The target is a JAB domain-containing protein from a Thermoprotei archaeon.

Target sequence: MSKYRSSEIKVKVLEVARKLAKMPKDSEYAVVIFEDGYITPVMTQHFRARAIVPLRSHKHGFTVAIAHTHPLPRTTPSLADLRALFAMAIHNTPVYLATVYRGKDEITITLYTATRRIDPAEIRSILQDAYVYEVLHVYRGSRISEKQVREQHIALQKYGIKIERYRIKPGH

Starting minibinder: MKKMSPKEIADRFAKALDEVKADGSPKNKEKLRKVLEDGRDNLNASPKDTPVMRFLKHFIKKQLKKLQ

Backbone model:
């Protein structure tokens, strides 16, 4: 089974994310890319705000990138996003997860890259913090300020998780 | 004072917020106020200053203001 170079996978997942951004807004979608470079057909998602996708293929190997749409803008990763990213990172690094928010005036693609394998103690710490953000965000009105977002991003980068945001105008 | 992790604090907030959402009585709102104040006191007693703790302190401040 041949592997693609990491830079090729990053380009592919961003290209896929831009394609997902153009799909009908009445559904949520996901695509995965396996280590041999195979890109799945678009999968319609039944659950909002999380990707339910294969993390390996008998034929194509392990998943190294996920792109999925999200109904709300995200400045921080969800528990599900982090768990998927960590699961991919067990077998390959770097690995990529792209979230796509399709807003009225702006499309936002957020790219999470696990640059190294994350050890279990670090995983527990990251997930505990993400749980706090997620459970209280769901209970309304708990919007994270841009300063808090930057602090969280810096903290995640300490564990080898890079976060990039791309803003795209609809129809371009 | 019983020390609580950020996760335990968040769980207590979520439970009390659920109770107020289901029944916005003065009793449930006062229970939420006390849970928020206990969380604040717990966080202030800790020597740590992490991003998640700052988020919780901000959340508490906003929620207590809403209850005034």
């Amino acid at each position: 089974m041949s592997k693609y170079r990491s830079s090729e996978i990053k380009v592919k997942v961003l290209e896929v994310a831009r394609k997902l951004a153009k799909m009908p807004k009445d559904s949520e979608y996901a695509v995965v890319i396996f280590e041999d470079g195979y890109i799945t057909p678009v999968m319609t998602q039944h659950f909002r705000a999380r990707a339910i996708v294969p993390l390996r293929s008998h034929k194509h190997g392990f998943t190294v990138a996920i792109a999925h749409t999200h109904p709300l803008p995200r400045t921080t990763p969800s528990l599900a996003d982090l768990r998927a990213l960590f699961a991919m990172a067990i077998h390959n690094t770097p690995v990529y997860l792209a979230t796509v928010y399709r807003g009225k005036d702006e499309i936002t693609i957020t790219l999470y890259t696990a640059t190294r394998r994350i050890d279990p103690a670090e995983i527990r710490s990251i997930l505990q913090d993400a749980y706090v953000y997620e459970v209280l965000h769901v209970y309304r009105g708990s919007r994270i300020s841009e300063k808090q977002v930057r602090e969280q991003h810096i903290a995640l980068q300490k564990y080898g998780i890079k976060i990039e945001r791309y803003r795209i105008k609809p129809g371009h | 004072m019983k020390k609580m992790s950020p996760k335990e604090i968040a769980d207590r907030f979520a439970k009390a917020l659920d109770e107020v959402k289901a029944d916005g009585s003065p009793k449930n709102k006062e229970k939420l106020r006390k849970v928020l104040e206990d969380g604040r006191d717990n966080l202030n007693a800790s020597p740590k200053d992490t991003p998640v703790m700052r988020f919780l302190k901000h959340f508490i401040k906003k929620q207590l203001k809403k209850l005034q």

All structures and outcomes here are computed rather than measured, with each change judged by how a structure prediction model rates the interface.

What happens when the starting binder, our first reference, takes p.Lys7Phe, p.Asp11Glu, p.Asp18Asn and p.Lys66Arg? Lys7 and Asp11 lie against target Tyr131, with Asp11 hydrogen-bonded to it. Asp18 hydrogen-bonds to target Tyr139, and Lys66 grazes target Gly141.

The mutant is predicted to bind much more weakly. Asn18 keeps its hydrogen bond and Phe7 adds contact with target Gln128, but Glu11 no longer bonds to Tyr131, and Arg66 brings positive charge near target Arg140. Either could contribute, though the four changes cannot be separated.

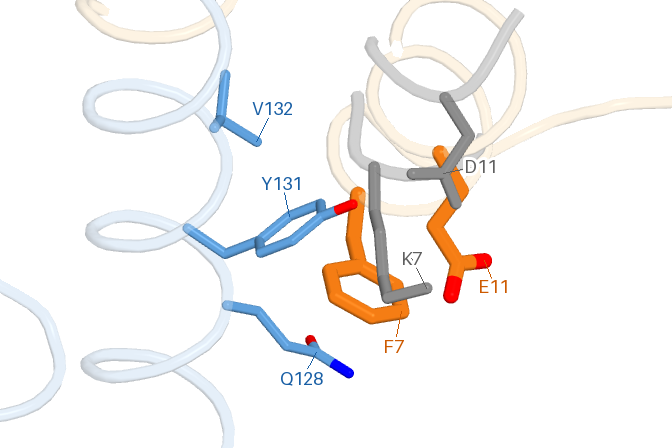
The p.Lys7Phe and p.Asp11Glu changes, with old side chains gray, new ones orange, and target Gln128, Tyr131 and Val132 blue. Dashes in these pictures mark polar contacts in a single prediction; the description keeps to bonds found in a majority of the models.

How does the binder fare with p.Ala14Val, p.Phe55Val, p.Leu56Lys and p.Lys62Tyr? Ala14 touches target Tyr139, and Phe55 nestles among target Val132, Tyr133, Leu136 and Ile144. Leu56 also meets Val132, while Lys62 has no regular partner.

The predicted loss is large, and the binder can no longer be placed reliably. Shrinking an aromatic residue and putting a charge beside it plausibly spoils the fit to this hydrophobic patch.

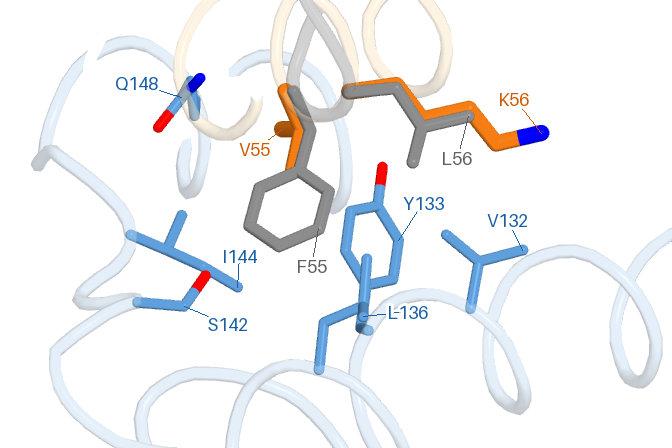
The p.Phe55Val and p.Leu56Lys changes, overlaid on the reference pose near target Val132, Tyr133, Leu136 and Ile144.

What does p.Ala14Val do alone? This alanine, on the binder's first helix, rests against target Tyr139.

The modelled interaction gets stronger, and the mutant becomes the reference. Val14 contacts target Val135 instead, suggesting that its branched side chain reaches nonpolar surface that alanine misses. It also follows that Val14 by itself does not explain the previous loss.

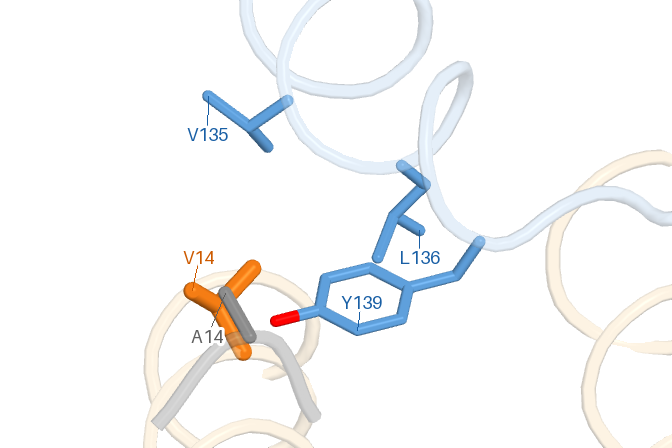
The p.Ala14Val change beside target Val135, Leu136 and Tyr139.

What comes of adding p.Asp11Gln, p.Phe55Trp, p.Leu56Val and p.His58Phe? Asp11 hydrogen-bonds to target Tyr131. On the binder's third helix, Phe55 touches target Val132, Tyr133, Leu136 and Arg140, Leu56 meets Val132, and His58 brushes target Gln148.

This mutant is far inferior by the score. Trp55 spreads onto more of the target and hydrogen-bonds to its Arg143 backbone, but leaves Val132, which Val56 only skims. Gln11 loses the bond to Tyr131, and Phe58 stays peripheral. The added contacts apparently do not repay what is given up.

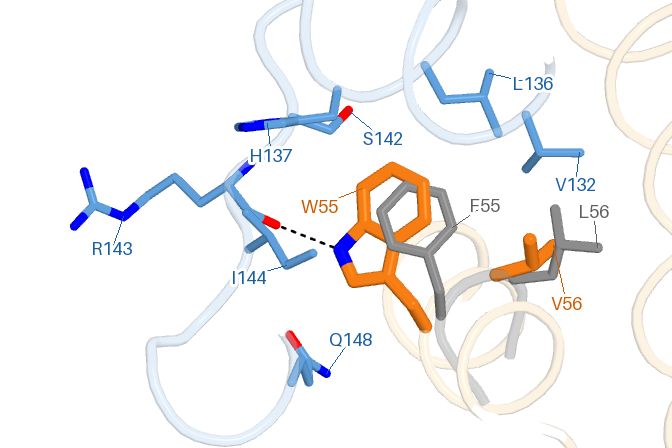
The p.Phe55Trp and p.Leu56Val changes among target residues including Val132, Leu136, Arg143 and Ile144.

How much does one hydroxyl group matter in p.Phe59Tyr? Phe59, on the third helix, lies against target Leu136, Tyr139 and Arg140.

The result is expected to be a much weaker binder. Tyr59 finds no lasting contact, the binder shifts, and its Leu17 and Asp18 lose hold of target Tyr139. A longer ring with a polar tip may be hard to accommodate beside Leu136.

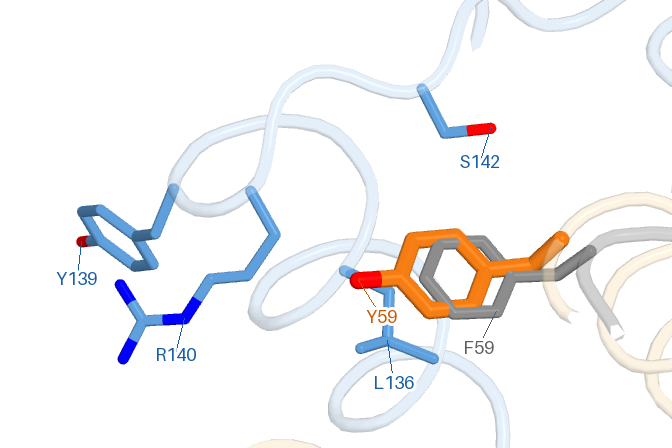
The p.Phe59Tyr change with target Leu136, Tyr139, Arg140 and Ser142.

What about p.Asp11Trp? The aspartate both touches target Tyr131 and hydrogen-bonds to it.

A large predicted loss follows. Trp11 still lies against the tyrosine, but the hydrogen bond is gone. Glutamate and glutamine also lost it in earlier mutants, so aspartate's short reach and carboxylate seem well matched to this partner.

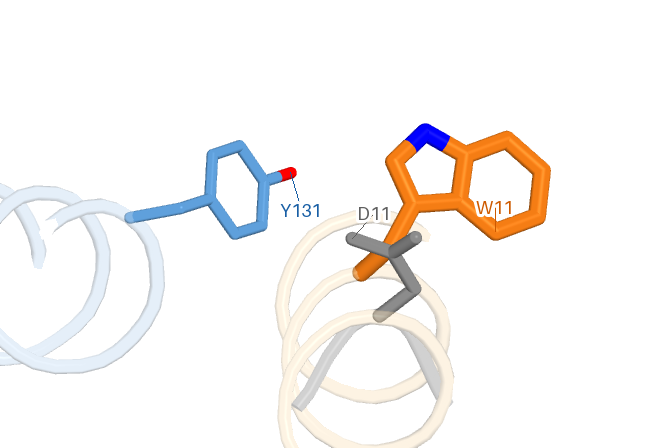
The p.Asp11Trp change next to target Tyr131.

What is the effect of p.Ser5Thr, p.Pro6Leu, p.Lys34Glu and p.Gly39Ala? Pro6, at the start of the first helix, just reaches target Val132. Ser5 in the preceding loop and Lys34 and Gly39 in the second helix make no consistent target contact.

The modelled interaction gets much weaker, with no dependable binding pose. The old contacts do not explain this, though the changes might disturb the binder's own fold.

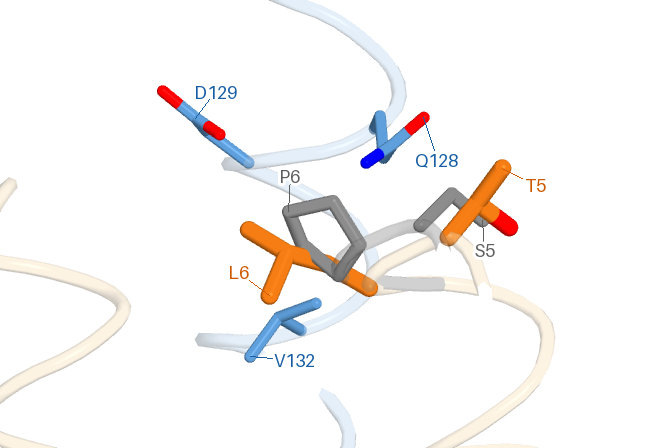
The p.Pro6Leu and p.Ser5Thr changes with target Gln128, Asp129 and Val132.

What if p.Leu17Asp swaps a hydrophobic side chain for an acid? Leu17, on the first helix, leans on target Tyr139.

The mutant is predicted to bind more tightly and takes over as the reference. Asp17 forms a salt bridge with target Arg140, and binder Asp18 gives up its Tyr139 hydrogen bond to do the same. This charge pairing seems to outweigh both Val14's lost contact with target Val135 and the new closeness of binder Lys21 to Arg140.

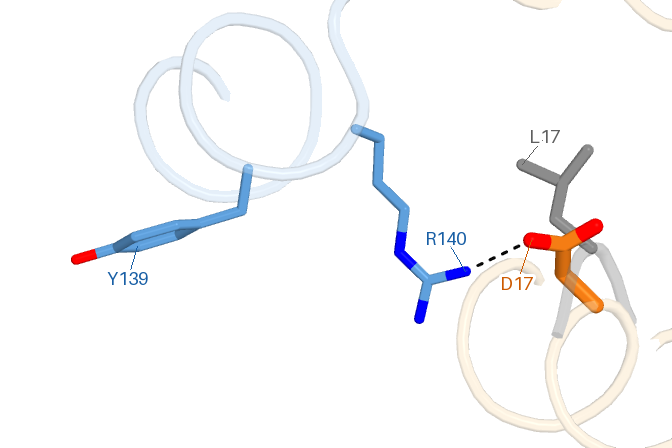
The p.Leu17Asp change near target Tyr139 and Arg140.

How does an aromatic ring fare in p.Lys7Tyr? Lys7 runs alongside target Tyr131.

By the score, this mutant is greatly inferior. Tyr7 touches target Gln128 as well as Tyr131, just as Phe7 did, but binder Asp11 sits less snugly against Tyr131. A ring here may crowd that neighboring interaction in a way that flexible lysine does not.

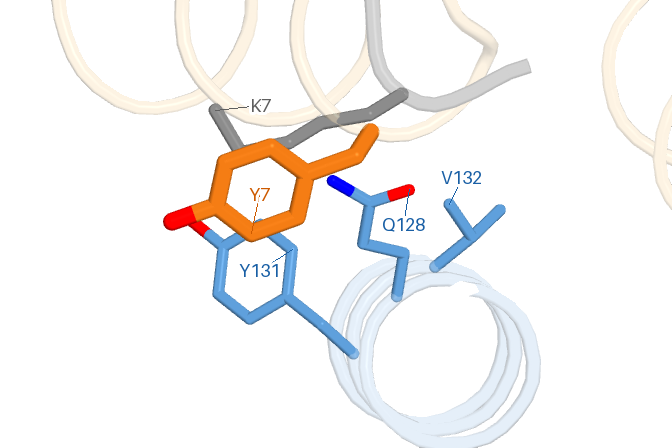
The p.Lys7Tyr change beside target Gln128, Tyr131 and Val132.

What does exchanging one positive residue for another do in p.Lys21Arg? Lys21 sits close to target Arg140, which shares its charge.

Predicted binding is about the same, so the reference stays. Arg21 makes direct contact with Arg140, but any benefit may be offset by the continuing repulsion.

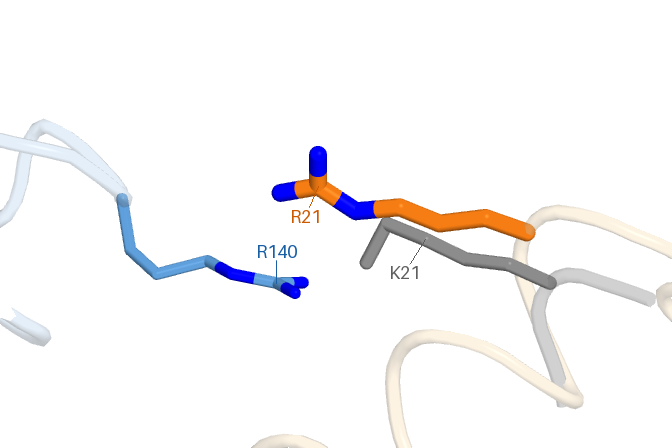
The p.Lys21Arg change with target Arg140.

And what of p.Gln63Lys? Gln63, late in the third helix, has no persistent contact with the target.

The mutant is predicted to bind far more weakly. Lys63 finds no partner either, and the small contact shifts elsewhere offer no clear explanation.

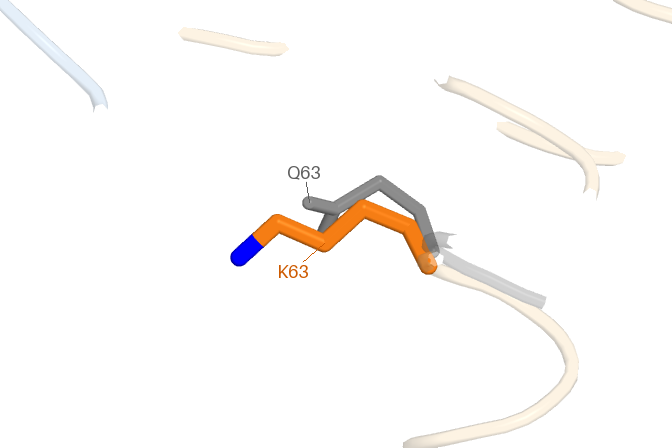
The p.Gln63Lys change, with no target residue near enough to draw.

What happens when p.Ala10Val enlarges a small interface residue? Ala10, on the first helix, meets target Val132 and Leu136.

The modelled interaction is essentially unchanged, and the reference keeps alanine. Val10 additionally reaches target Tyr131 and Val135, while binder Phe55 loses touch with Val132, so the contacts may simply be redistributed.

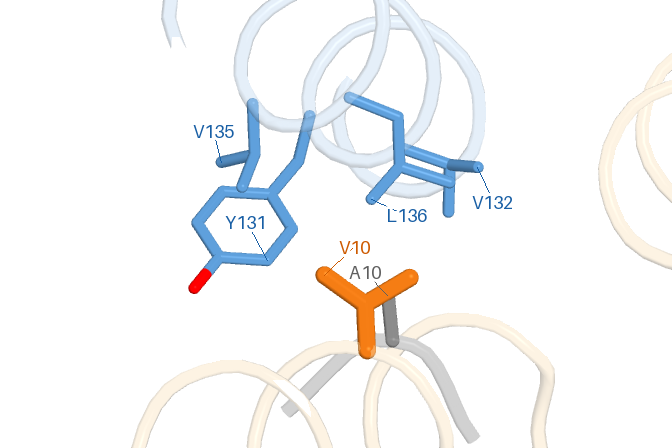
The p.Ala10Val change among target Tyr131, Val132, Val135 and Leu136.

How do p.Ala10Val, p.Arg12Ala, p.Lys21Arg and p.Phe59Val behave together? Ala10 touches target Val132 and Leu136, Arg12 has no stable target contact, and Lys21 is near target Arg140. Phe59 now rests on target Leu136 and Ser142.

Together they bring a predicted gain, and all four enter the reference. Val10 adds target Val135, Ala12 stays off the interface, and Arg21 remains near Arg140. Val59 keeps both of the ring's partners, and binder Phe55 picks up target Gln148 while leaving Val132. Since the changes at 10 and 21 were neutral alone, the gain may come from less bulk at 59, less positive charge at 12, or the combination.

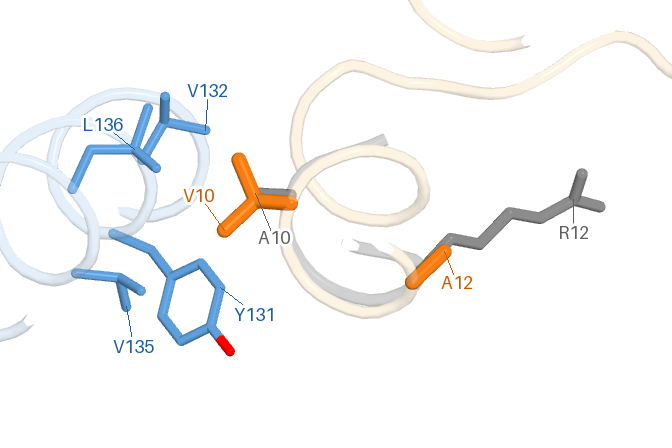
The p.Ala10Val and p.Arg12Ala changes with target Tyr131, Val132, Val135 and Leu136.

What follows when p.Val59Tyr puts a ring back? Val59 contacts target Leu136 and Ser142.

This mutant is expected to be a weaker binder. Tyr59 has the same partners, so the contacts alone do not account for it. Tyrosine has now trailed both phenylalanine and valine, suggesting that the site prefers a wholly nonpolar side chain.

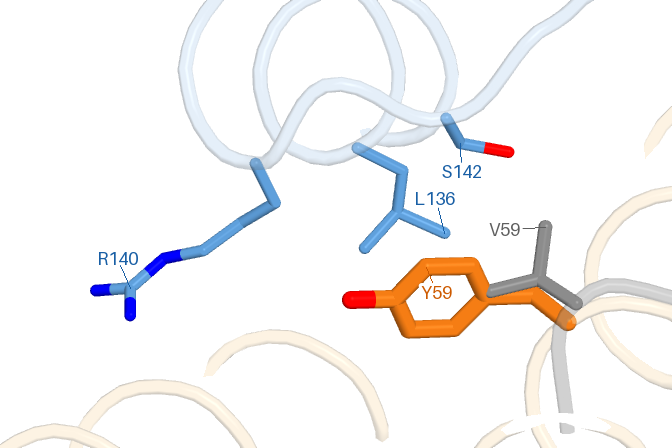
The p.Val59Tyr change near target Leu136, Arg140 and Ser142.

What does reversing a charge do in p.Arg54Glu? Arg54, on the third helix, forms a salt bridge with target Glu151.

The modelled interaction gets weaker. Glu54 has no settled contact with the target, and the likely cost is the lost bridge, perhaps with some repulsion between the two acids.

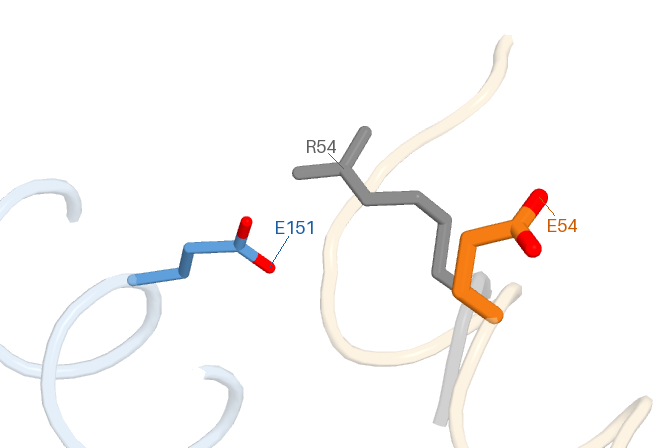
The p.Arg54Glu change alongside target Glu151.

Where do p.Phe13Trp, p.Asp17Tyr, p.Pro51Asn and p.Arg54Val take the design? Phe13 lies on target Leu136 and Pro51 on target Glu151, while Asp17 and Arg54 form salt bridges with target Arg140 and Glu151, respectively.

The outcome is a steep predicted loss, and the pose is too uncertain to read contacts from. Removing charged partners at two separate sites is a plausible cause, although no single change can be blamed.

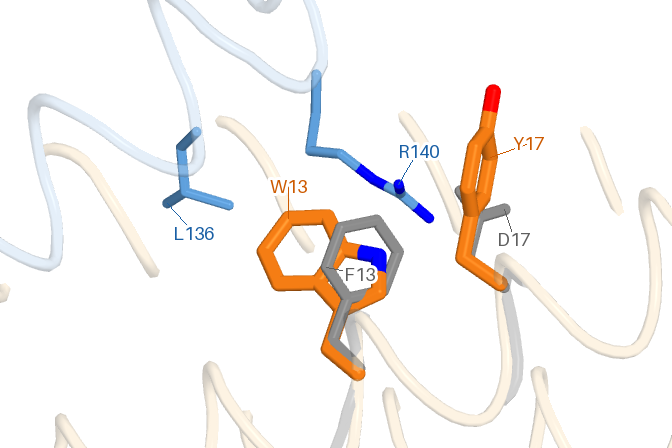
The p.Asp17Tyr and p.Phe13Trp changes, overlaid on the reference pose beside target Leu136 and Arg140.

How about p.Lys7Gln, p.Phe13Leu, p.Asp17Met and p.Arg54Lys? In order, the old residues engage target Tyr131, Leu136, Arg140 and Glu151, the last two through salt bridges.

Predicted binding is much weaker, again without a trustworthy pose. Lysine preserves the charge at 54, but methionine cannot form Asp17's salt bridge, and the changes at 7 and 13 may loosen the first helix's fit. Their separate effects are unknown.

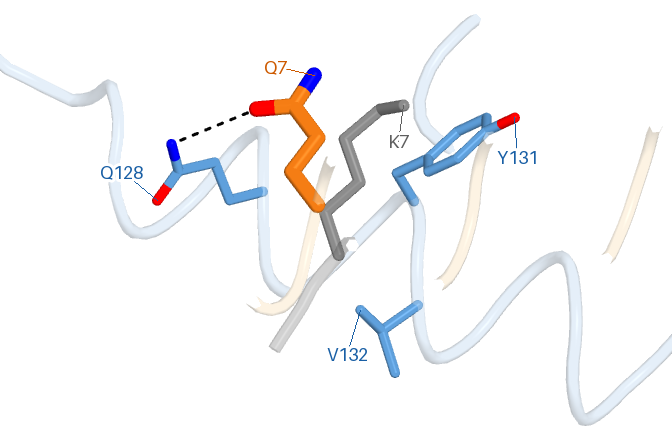
The p.Lys7Gln change with target Gln128, Tyr131 and Val132.

What does an extra carbon do in p.Val10Leu? Val10 sits among target Val132, Val135 and Leu136.

The mutant is inferior by the score and is set aside. Leu10 keeps those partners and reaches target Tyr131, while binder Asp11 loses its close packing with that ring. With alanine and valine performing alike, leucine may exceed the room available.

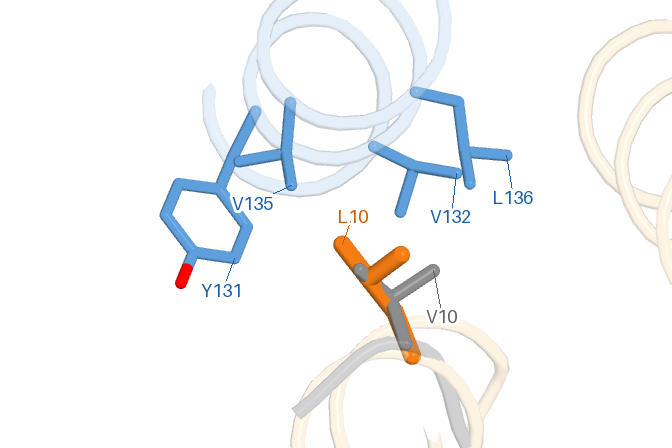
The p.Val10Leu change among target Tyr131, Val132, Val135 and Leu136.

The best design overall carries p.Ala10Val, p.Arg12Ala, p.Ala14Val, p.Leu17Asp, p.Lys21Arg and p.Phe59Val. It is predicted to bind far more tightly than the starting binder, and its interface is modelled with confidence.

Final sequence: MKKMSPKEIVDAFVKADDEVRADGSPKNKEKLRKVLEDGRDNLNASPKDTPVMRFLKHVIKKQLKKLQ

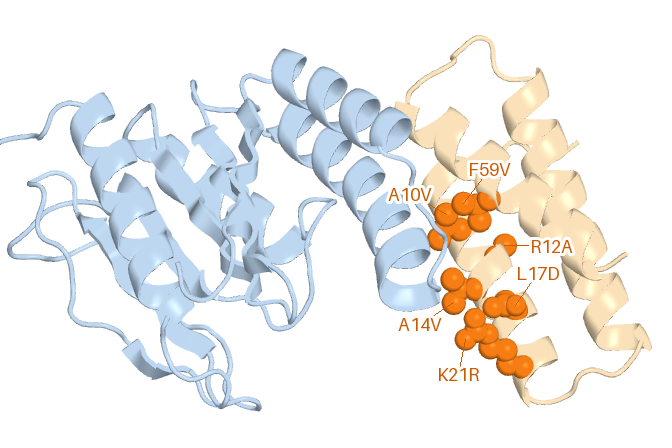
The whole final complex, with the target pale blue, the binder pale orange, and side chains that differ from the start as orange spheres.

Against this target, the predictions favor a binder whose first and third helices cover the hydrophobic patch formed by target Val132, Tyr133, Val135, Leu136 and Ile144. Binder Phe13, Val52 and Phe55 supply much of that cover, and Val52 adds a backbone hydrogen bond to Tyr133, though none of the three is tested alone. Around them, compact nonpolar side chains do well: alanine or valine at 10, valine at 14 and, as part of a combination, valine at 59.

At the edges, the predictions favor specific polar partners. Binder Asp11 hydrogen-bonds to target Tyr131 with Lys7 alongside, Asp17 and Asp18 pair with target Arg140, and Arg54 pairs with target Glu151.

They disfavor a ring at binder position 7, leucine at 10, replacing Asp11, an acid at 54, tyrosine at 59 and, for unclear reasons, lysine at 63. Larger side chains often touch more of this target without a predicted gain, so the modelled preference is for modest bulk on the hydrophobic patch and complementary charges around it.